Mutating a minibinder against a DUF2158 domain-containing protein

The target, a DUF2158 domain-containing protein or one domain of it: MTDTTTDTIPATTFSPGDVVMVKSGGPAMTVTAIIADLATLVWFAEEEEVFRIEELPSVALIAVDFDEDDDDAEEPEAEEPEDD

The starting binder, a helical design of 75 residues: SNDYYRLRRQKRTLIRVIYLLKENLGMPEKEARRLIRMVYRAKDEKELKRVRRKVKTVAEELVERIREARAAAAQ

A model of the two together, with the target as the first chain:
């Protein structure tokens, strides 16, 4: 296998439903379409309470990774099983 | 008149969002028609805000469903 990935920018392939942001910062956005190297992005602007639609090159985007799925998910008190 | 133009522009954007969700994220046609009807019926900003919040909720559910499907396929 010849390494033909001589691109200077890591190619991240996005799919509809992915959550991304601009590499330089900004809000989390949802990819709704990818056509060639352009992603159509939809996001809800919380302060304005409206949706926005943008088209940006995929190379300008990075995936948003939410690793904090459960940083404090322990229940305050474990429920005792009822054993009538 | 200016309020009318602003409301119309906001509705157009929201309808575009609904179409993107239907075409690309799997929103059912029945749900899309319902949401679009709600957009058209909204007579002011307050009513349209409610519709926007409902669309936001549906969009979040669609994204979550896609994530779950992808996780299942990767197992």
């Amino acid at each position: 296998m010849t390494d033909t990935t001589t691109d200077t920018i890591p190619a991240t392939t996005f799919s509809p439903g992915d959550v991304v942001m601009v590499k330089s910062g900004g809000p989390a956005m949802t990819v709704t379409a990818i056509i060639a190297d352009l992603a159509t992005l939809v996001w809800f602007a919380e302060e304005e309470e409206v949706f926005r639609i943008e088209e940006l090159p995929s190379v300008a985007l990075i995936a948003v990774d939410f690793d904090e799925d459960d940083d404090d998910a322990e229940e305050p008190e474990a429920e005792e099983p009822e054993d009538d | 008149s200016n309020d009318y133009y602003r409301l119309r522009r906001q509705k157009r954007t929201l309808i575009r969002v609904i179409y993107l969700l239907k075409e690309n994220l799997g929103m059912p046609e029945k749900e899309a028609r319902r949401l679009i009807r709600m957009v058209y019926r909204a007579k002011d900003e307050k009513e349209l805000k409610r519709v926007r919040r409902k669309v936001k909720t549906v969009a979040e559910e669609l994204v979550e469903r896609i994530r779950e499907a992808r996780a299942a396929a990767a197992q």

The site lies mostly on the target's strands, where hydrophobic Val42, Phe44, Phe51 and Ile53 sit alongside Thr30 and Thr32. The target also offers acidic Asp18, Glu46, Glu49 and Glu55, and a loop carrying Ser15 and Pro16. The binder meets this surface with helices 1 and 3.

All structures and outcomes here are computed predictions, untested by experiment. Each mutant is made from the best binder so far, called the parent, and compared with it.

The first mutant has histidine in place of Ala59, a helix 3 residue with no steady target contact. Does this confer improved recognition of the target? Yes, predicted recognition improves. His59 hydrogen-bonds to target Thr30 and rests against both it and Phe51. Binder Val63 also meets that threonine, while binder Asn24 loses a hydrogen bond to the backbone of target Thr32. The polar ring probably bridges a gap that alanine cannot, suiting both a hydroxyl and an aromatic neighbour. This mutant becomes the parent.

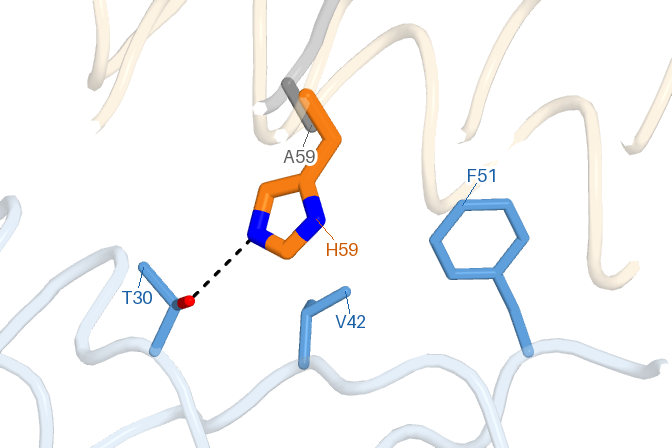
Histidine (orange) in place of Ala59 (gray), with target Thr30, Val42 and Phe51 (blue). These views use one predicted model apiece and draw its polar contacts as dashes; some don't hold up in repeat predictions, and the text doesn't count them.

Next come alanine in place of both Lys30 and Arg52, and lysine in place of Arg70. Lys30, on helix 2, has no lasting target contact. On helix 3, Arg52 touches target Val50 and hydrogen-bonds to the Glu49 backbone, while Arg70 bonds to the backbone of target Pro16 and forms a salt bridge with Asp18. Briefly, what do these mutations do to binding? They are predicted to improve it. Lys70 keeps both links and adds a hydrogen bond to target Ser15. Ala52 only grazes the target, and Ala30 stays clear. Binder Lys49 trades its salt bridge with target Glu49 for packing, and binder Val17 leaves target Val42. No mutation can be credited alone, and all three pass into the new parent.

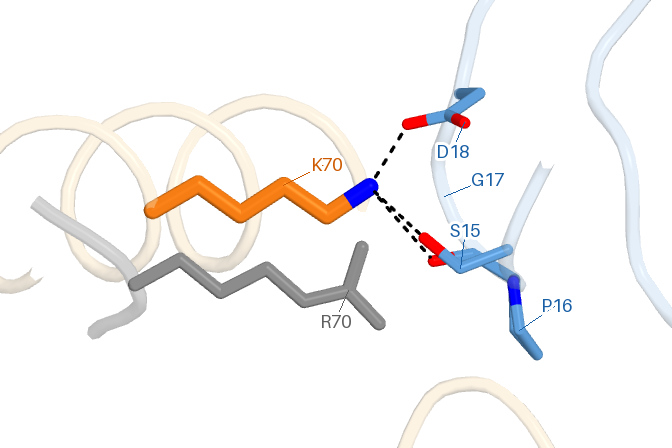
Lysine in place of Arg70, with target Ser15, Pro16, Gly17 and Asp18.

Consider methionine in place of Pro28, a loop residue without a regular target partner. What is the expected binding outcome relative to the parent? It is likely comparable. Methionine finds no partner either, which presumably explains the indifference, and the parent stands.

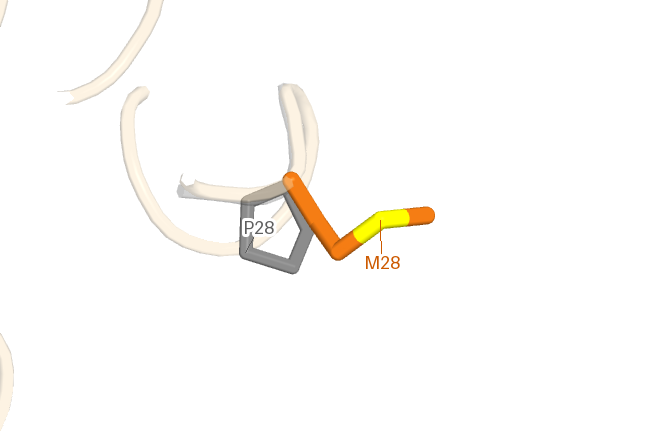
Methionine in place of Pro28, with no target residue close enough to draw.

Take arginine in place of Val17, and valine in place of both Leu20 and Ile66. On helix 1, Val17 lies against target Phe51 and Ile53, and Leu20 against target Thr32 and Thr40. Ile66, on helix 3, covers target Gly17. Does this set improve recognition? No, predicted recognition worsens greatly, and the set is dropped. The mutant cannot be placed reliably, so its contacts are unknown. A long, charged arginine plausibly fits poorly on the hydrophobic patch, though the shortened side chains may contribute.

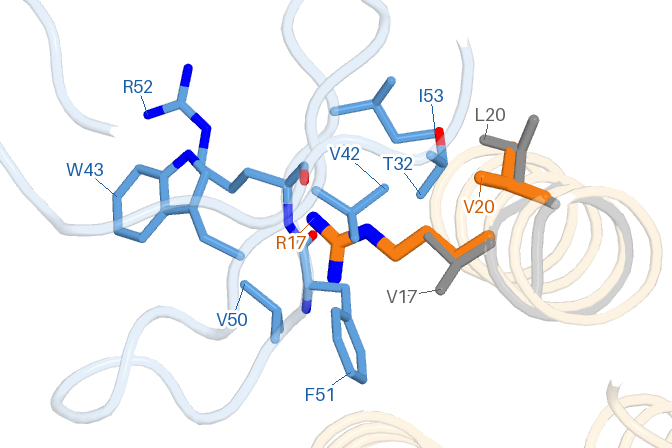
Valine in place of Leu20 and arginine in place of Val17, overlaid on the parent's pose, with target Thr32, Val42, Phe51 and Ile53.

Another mutant has tyrosine in place of Arg16, leucine in place of Val17 and threonine in place of Leu20, all on helix 1. Arg16 touches target Ile53 and pairs with Glu55, while the other two meet target Phe51, Ile53, Thr32 and Thr40. In brief, what happens to binding? It is predicted to be severely impaired, so the parent stays. No dependable bound arrangement emerges. Crowding by the larger leucine could be responsible, perhaps compounded by the neighbouring changes.

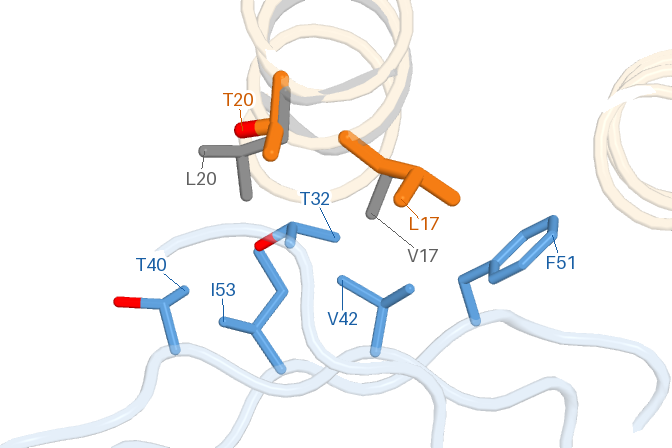
Leucine in place of Val17 and threonine in place of Leu20, overlaid on the parent's pose, with target Thr32, Thr40, Phe51 and Ile53.

Now put alanine in place of Val17, serine in place of Pro28 and arginine in place of Lys70. Val17 contacts target Phe51 and Ile53, Pro28 is off the interface, and Lys70 engages target Ser15, Pro16 and Asp18. How is binding expected to compare with the parent's? It is likely similar, and nothing is carried forward. Ala17 retains only target Phe51, binder Leu20 reaches target Val42, and binder His59 loses its packing against target Thr30. Arg70 keeps the lysine's links except that to target Ser15. This suggests that position 17 tolerates shrinking and that the serine bond is dispensable, although opposing effects could cancel.

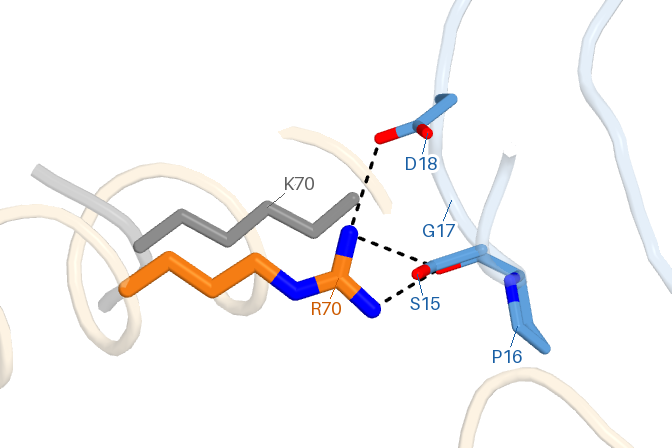
Arginine in place of Lys70, with target Ser15, Pro16, Gly17 and Asp18.

Binder Arg67, on helix 3, only brushes target Phe66. Does phenylalanine in place of Arg67 confer improved recognition? No, modelled recognition is essentially unaffected. The new ring settles against target Phe66, but this loop contact seems to add little, and the mutation is not kept.

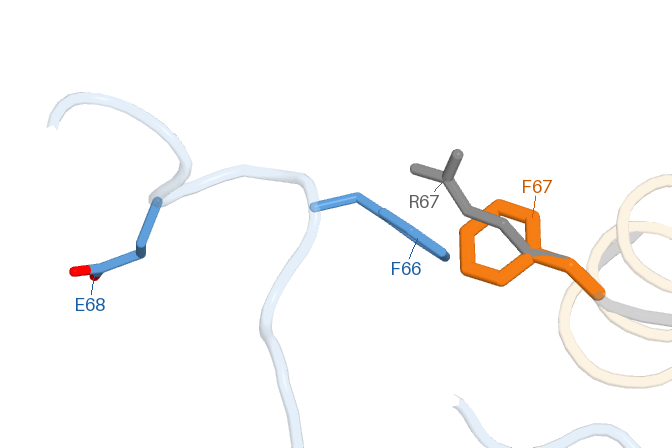
Phenylalanine in place of Arg67, with target Phe66 and Glu68.

Suppose the binder has tryptophan in place of Val17, isoleucine in place of Asn24 and threonine in place of Lys56. Val17 sits on target Phe51 and Ile53, and Asn24, further along helix 1, on target Thr32. Lys56, on helix 3, lies across target Phe44 and Phe51 and pairs with Glu46. Briefly, what is the effect on binding? A large impairment is predicted, and the mutant is discarded. Its position on the target is uncertain. Tryptophan may be too bulky for valine's space, but the other mutations cannot be cleared of blame.

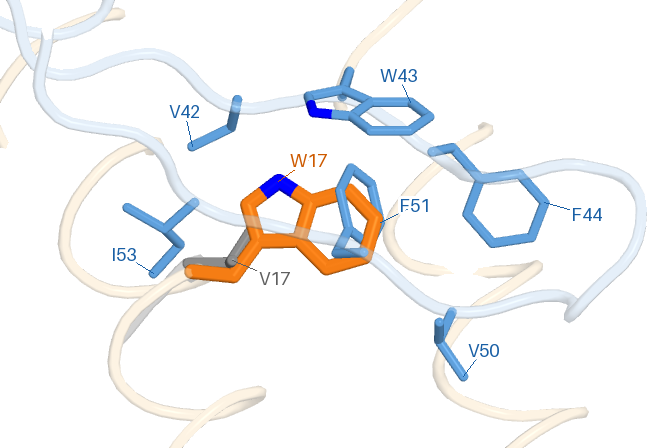
Tryptophan in place of Val17, overlaid on the parent's pose, with target Val42, Phe44, Phe51 and Ile53.

Return to binder Arg67 and its glancing contact with target Phe66. What binding outcome is expected with glutamine in its place? It is likely comparable to the parent, which is retained. Gln67 hydrogen-bonds to the backbone of target Gly17, a bond that may do little more than replace one with water.

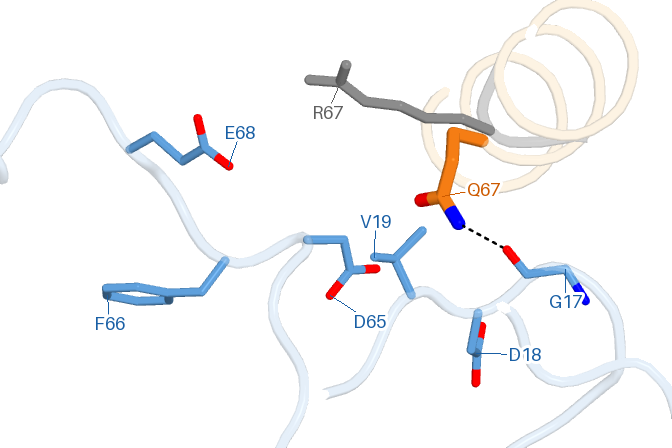
Glutamine in place of Arg67, with target Gly17, Asp18 and Phe66.

The next mutant has glutamate in place of Arg16, and methionine in place of both Lys49 and Ala52. Arg16 meets target Ile53 and Glu55. On helix 3, Lys49 bonds to the backbone of target Glu48 and leans on Glu49, while Ala52 skims target Phe44, Glu49 and Phe51. Does recognition improve? No, it is predicted to worsen, and the parent remains. Glu16 and Met49 keep the packing but lose the salt bridge and backbone bond, respectively. Binder Met52 and Gln10 reach target Val50, and binder Val17 regains target Val42. The added packing may be outweighed by a less positive binder facing an acidic surface.

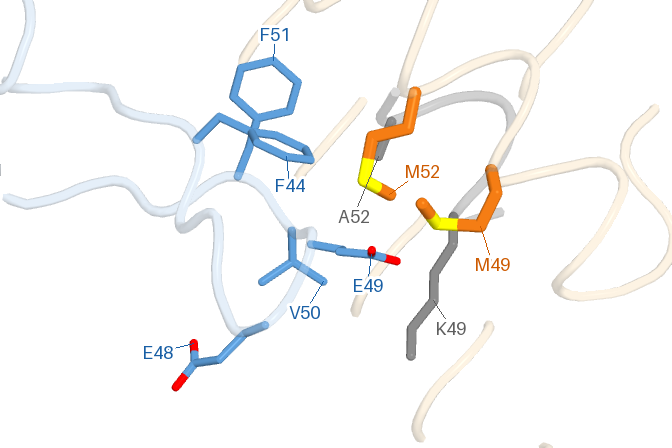
Methionine in place of Ala52 and Lys49, with target Phe44, Glu48, Glu49, Val50 and Phe51.

Try histidine in place of Leu20, the helix 1 residue resting on target Thr32 and Thr40. In short, what does it do to binding? It has no appreciable predicted effect and is not adopted. His20 keeps both contacts, hydrogen-bonds to target Thr32 and reaches Ile53. Binder Thr13 and Val17 lose touch with that isoleucine, so gains and losses may balance.

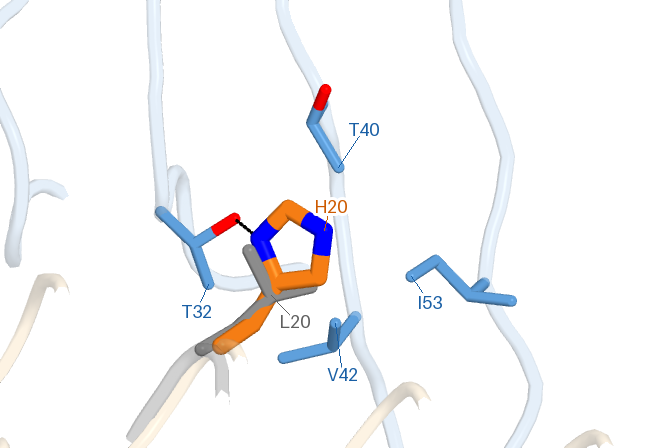
Histidine in place of Leu20, with target Thr32, Thr40, Val42 and Ile53.

Binder Arg53, on helix 3, forms a salt bridge with target Glu49. How should lysine in place of Arg53 fare against the parent? Binding is expected to be comparable, so arginine stays. Lys53 preserves the bridge and lies along the glutamate, suggesting that either positive side chain serves.

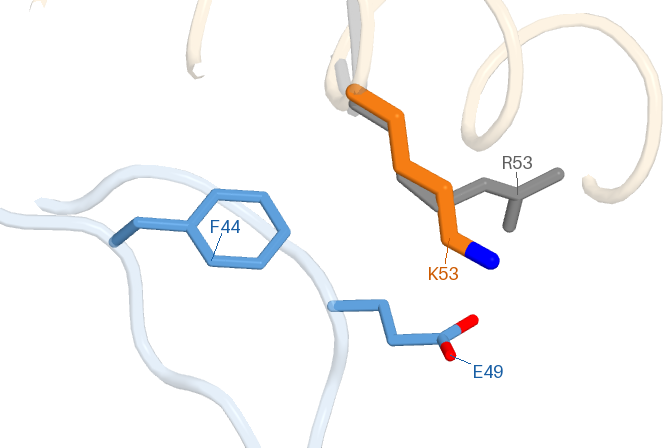
Lysine in place of Arg53, with target Phe44 and Glu49.

Does threonine in place of Arg67, which makes only faint contact with target Phe66, confer improved recognition? No, computed recognition is about the same, and the parent is unchanged. Thr67 has no steady partner. With an aromatic ring, an amide and a small alcohol all matching arginine, this position appears to contribute little.

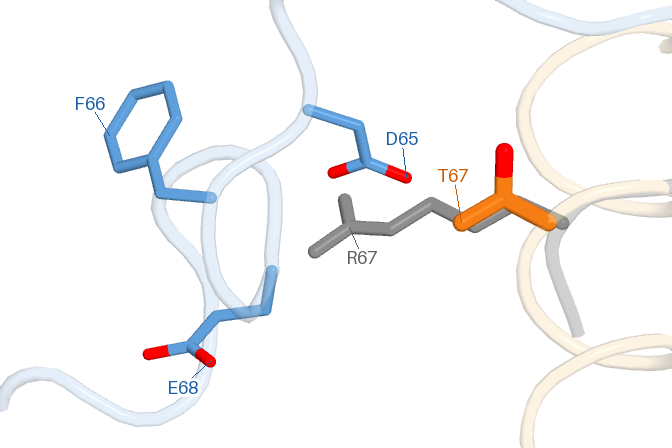
Threonine in place of Arg67, with target Asp65, Phe66 and Glu68.

Consider leucine in place of Lys56, which spans target Phe44 and Phe51 and forms a salt bridge with Glu46. Briefly, how does binding respond? No real change is predicted, and lysine is kept. Leu56 still covers both rings, while binder Arg53 takes over the salt bridge and also touches target Phe44. Leucine apparently substitutes for lysine's hydrocarbon stem while a neighbour supplies the charge.

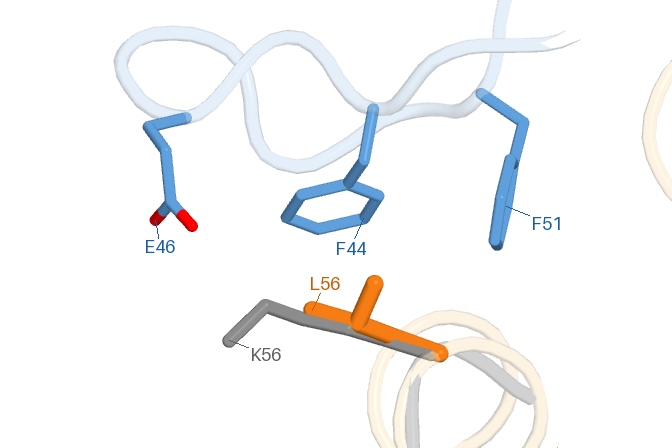
Leucine in place of Lys56, with the parent overlaid on the mutant's pose, beside target Phe44, Glu46 and Phe51.

Binder Arg16 lies against target Ile53 and pairs with Glu55. What is the expected binding outcome of lysine in place of Arg16? It is likely level with the parent, which stays. Lys16 holds the isoleucine contact but loses the salt bridge. That pairing therefore seems optional, at least while the positive charge remains.

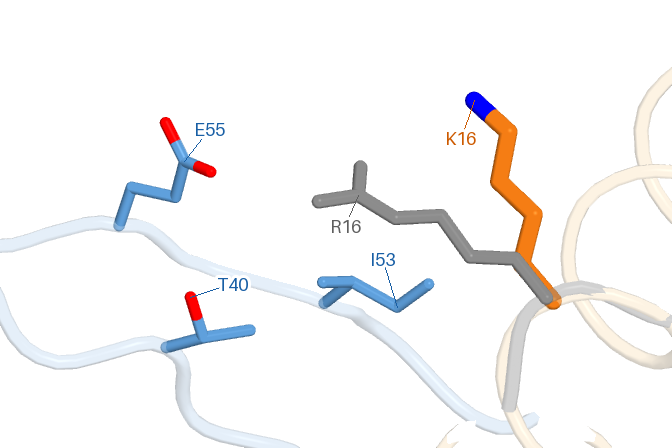
Lysine in place of Arg16, with target Thr40, Ile53 and Glu55.

Now take threonine in place of Leu20 by itself, opposite target Thr32 and Thr40. Does it improve recognition? No, predicted recognition is unaffected, and leucine remains. Thr20 touches and hydrogen-bonds to target Thr32, perhaps offsetting the loss of target Thr40 and of binder Thr13's contact with target Ile53. The earlier steep decline alongside binder Tyr16 and Leu17 thus probably arises from those mutations or from the combination.

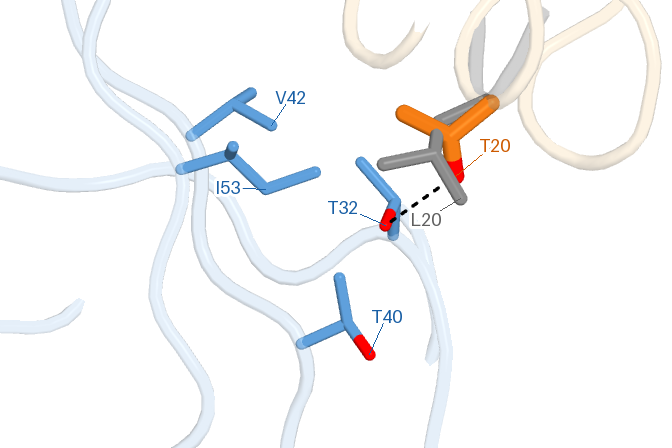
Threonine in place of Leu20, with target Thr32, Thr40, Val42 and Ile53.

Another mutant combines glutamate in place of Arg16, lysine in place of Leu25 and leucine in place of Lys70. Arg16 contacts target Ile53 and Glu55, Leu25 on helix 1 nestles against target Pro16 and Thr32, and Lys70 bonds to target Ser15, Pro16 and Asp18. In brief, what becomes of binding? It is predicted to suffer badly, and the mutations are set aside. There is no trustworthy complex to inspect. Glutamate may repel target Glu55, lysine may bury a charge, and leucine cannot make the polar links of position 70, but their shares are unknown.

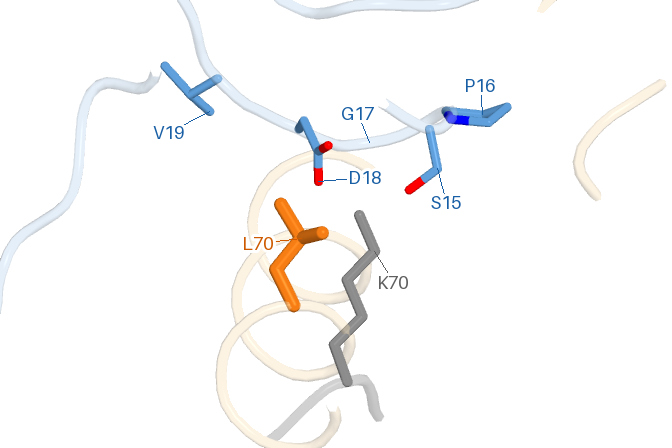
Leucine in place of Lys70, overlaid on the parent's pose, with target Ser15, Pro16 and Asp18.

The best design overall has histidine in place of Ala59, alanine in place of Lys30 and Arg52, and lysine in place of Arg70. It is predicted to bind far better than the starting design, with a confidently modelled interface.

Its sequence is: SNDYYRLRRQKRTLIRVIYLLKENLGMPEAEARRLIRMVYRAKDEKELKRVARKVKTVHEELVERIREAKAAAAQ

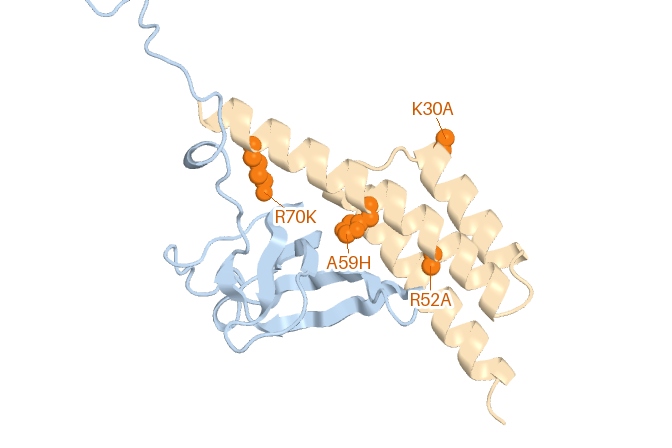
The whole final complex, with the target pale blue, the binder pale orange and side chains that differ from the start as orange spheres.

Against this target, the predictions favor a binder that surrounds target Phe51 and Ile53 with well-fitted side chains, here Thr13, Leu14, Val17, Val55 and the stems of Arg16 and Lys56. They favor histidine at binder position 59, reaching target Thr30 and Phe51, the only gain traced to a single mutation. Binder position 17 appears to need a small nonpolar residue such as valine or alanine. Position 20 accepts leucine, histidine or threonine, position 56 accepts lysine or leucine, and the changes tried at 28 and 67 bring nothing.

Around that core, the predictions favor arginine or lysine at binder positions 16, 53 and 70, facing the target's acidic residues. They argue against larger side chains at 17, a charge in place of Leu25, and removing or reversing the positive charges at 16, 49 and 70, though each of these cautions rests on mutants with several changes at once.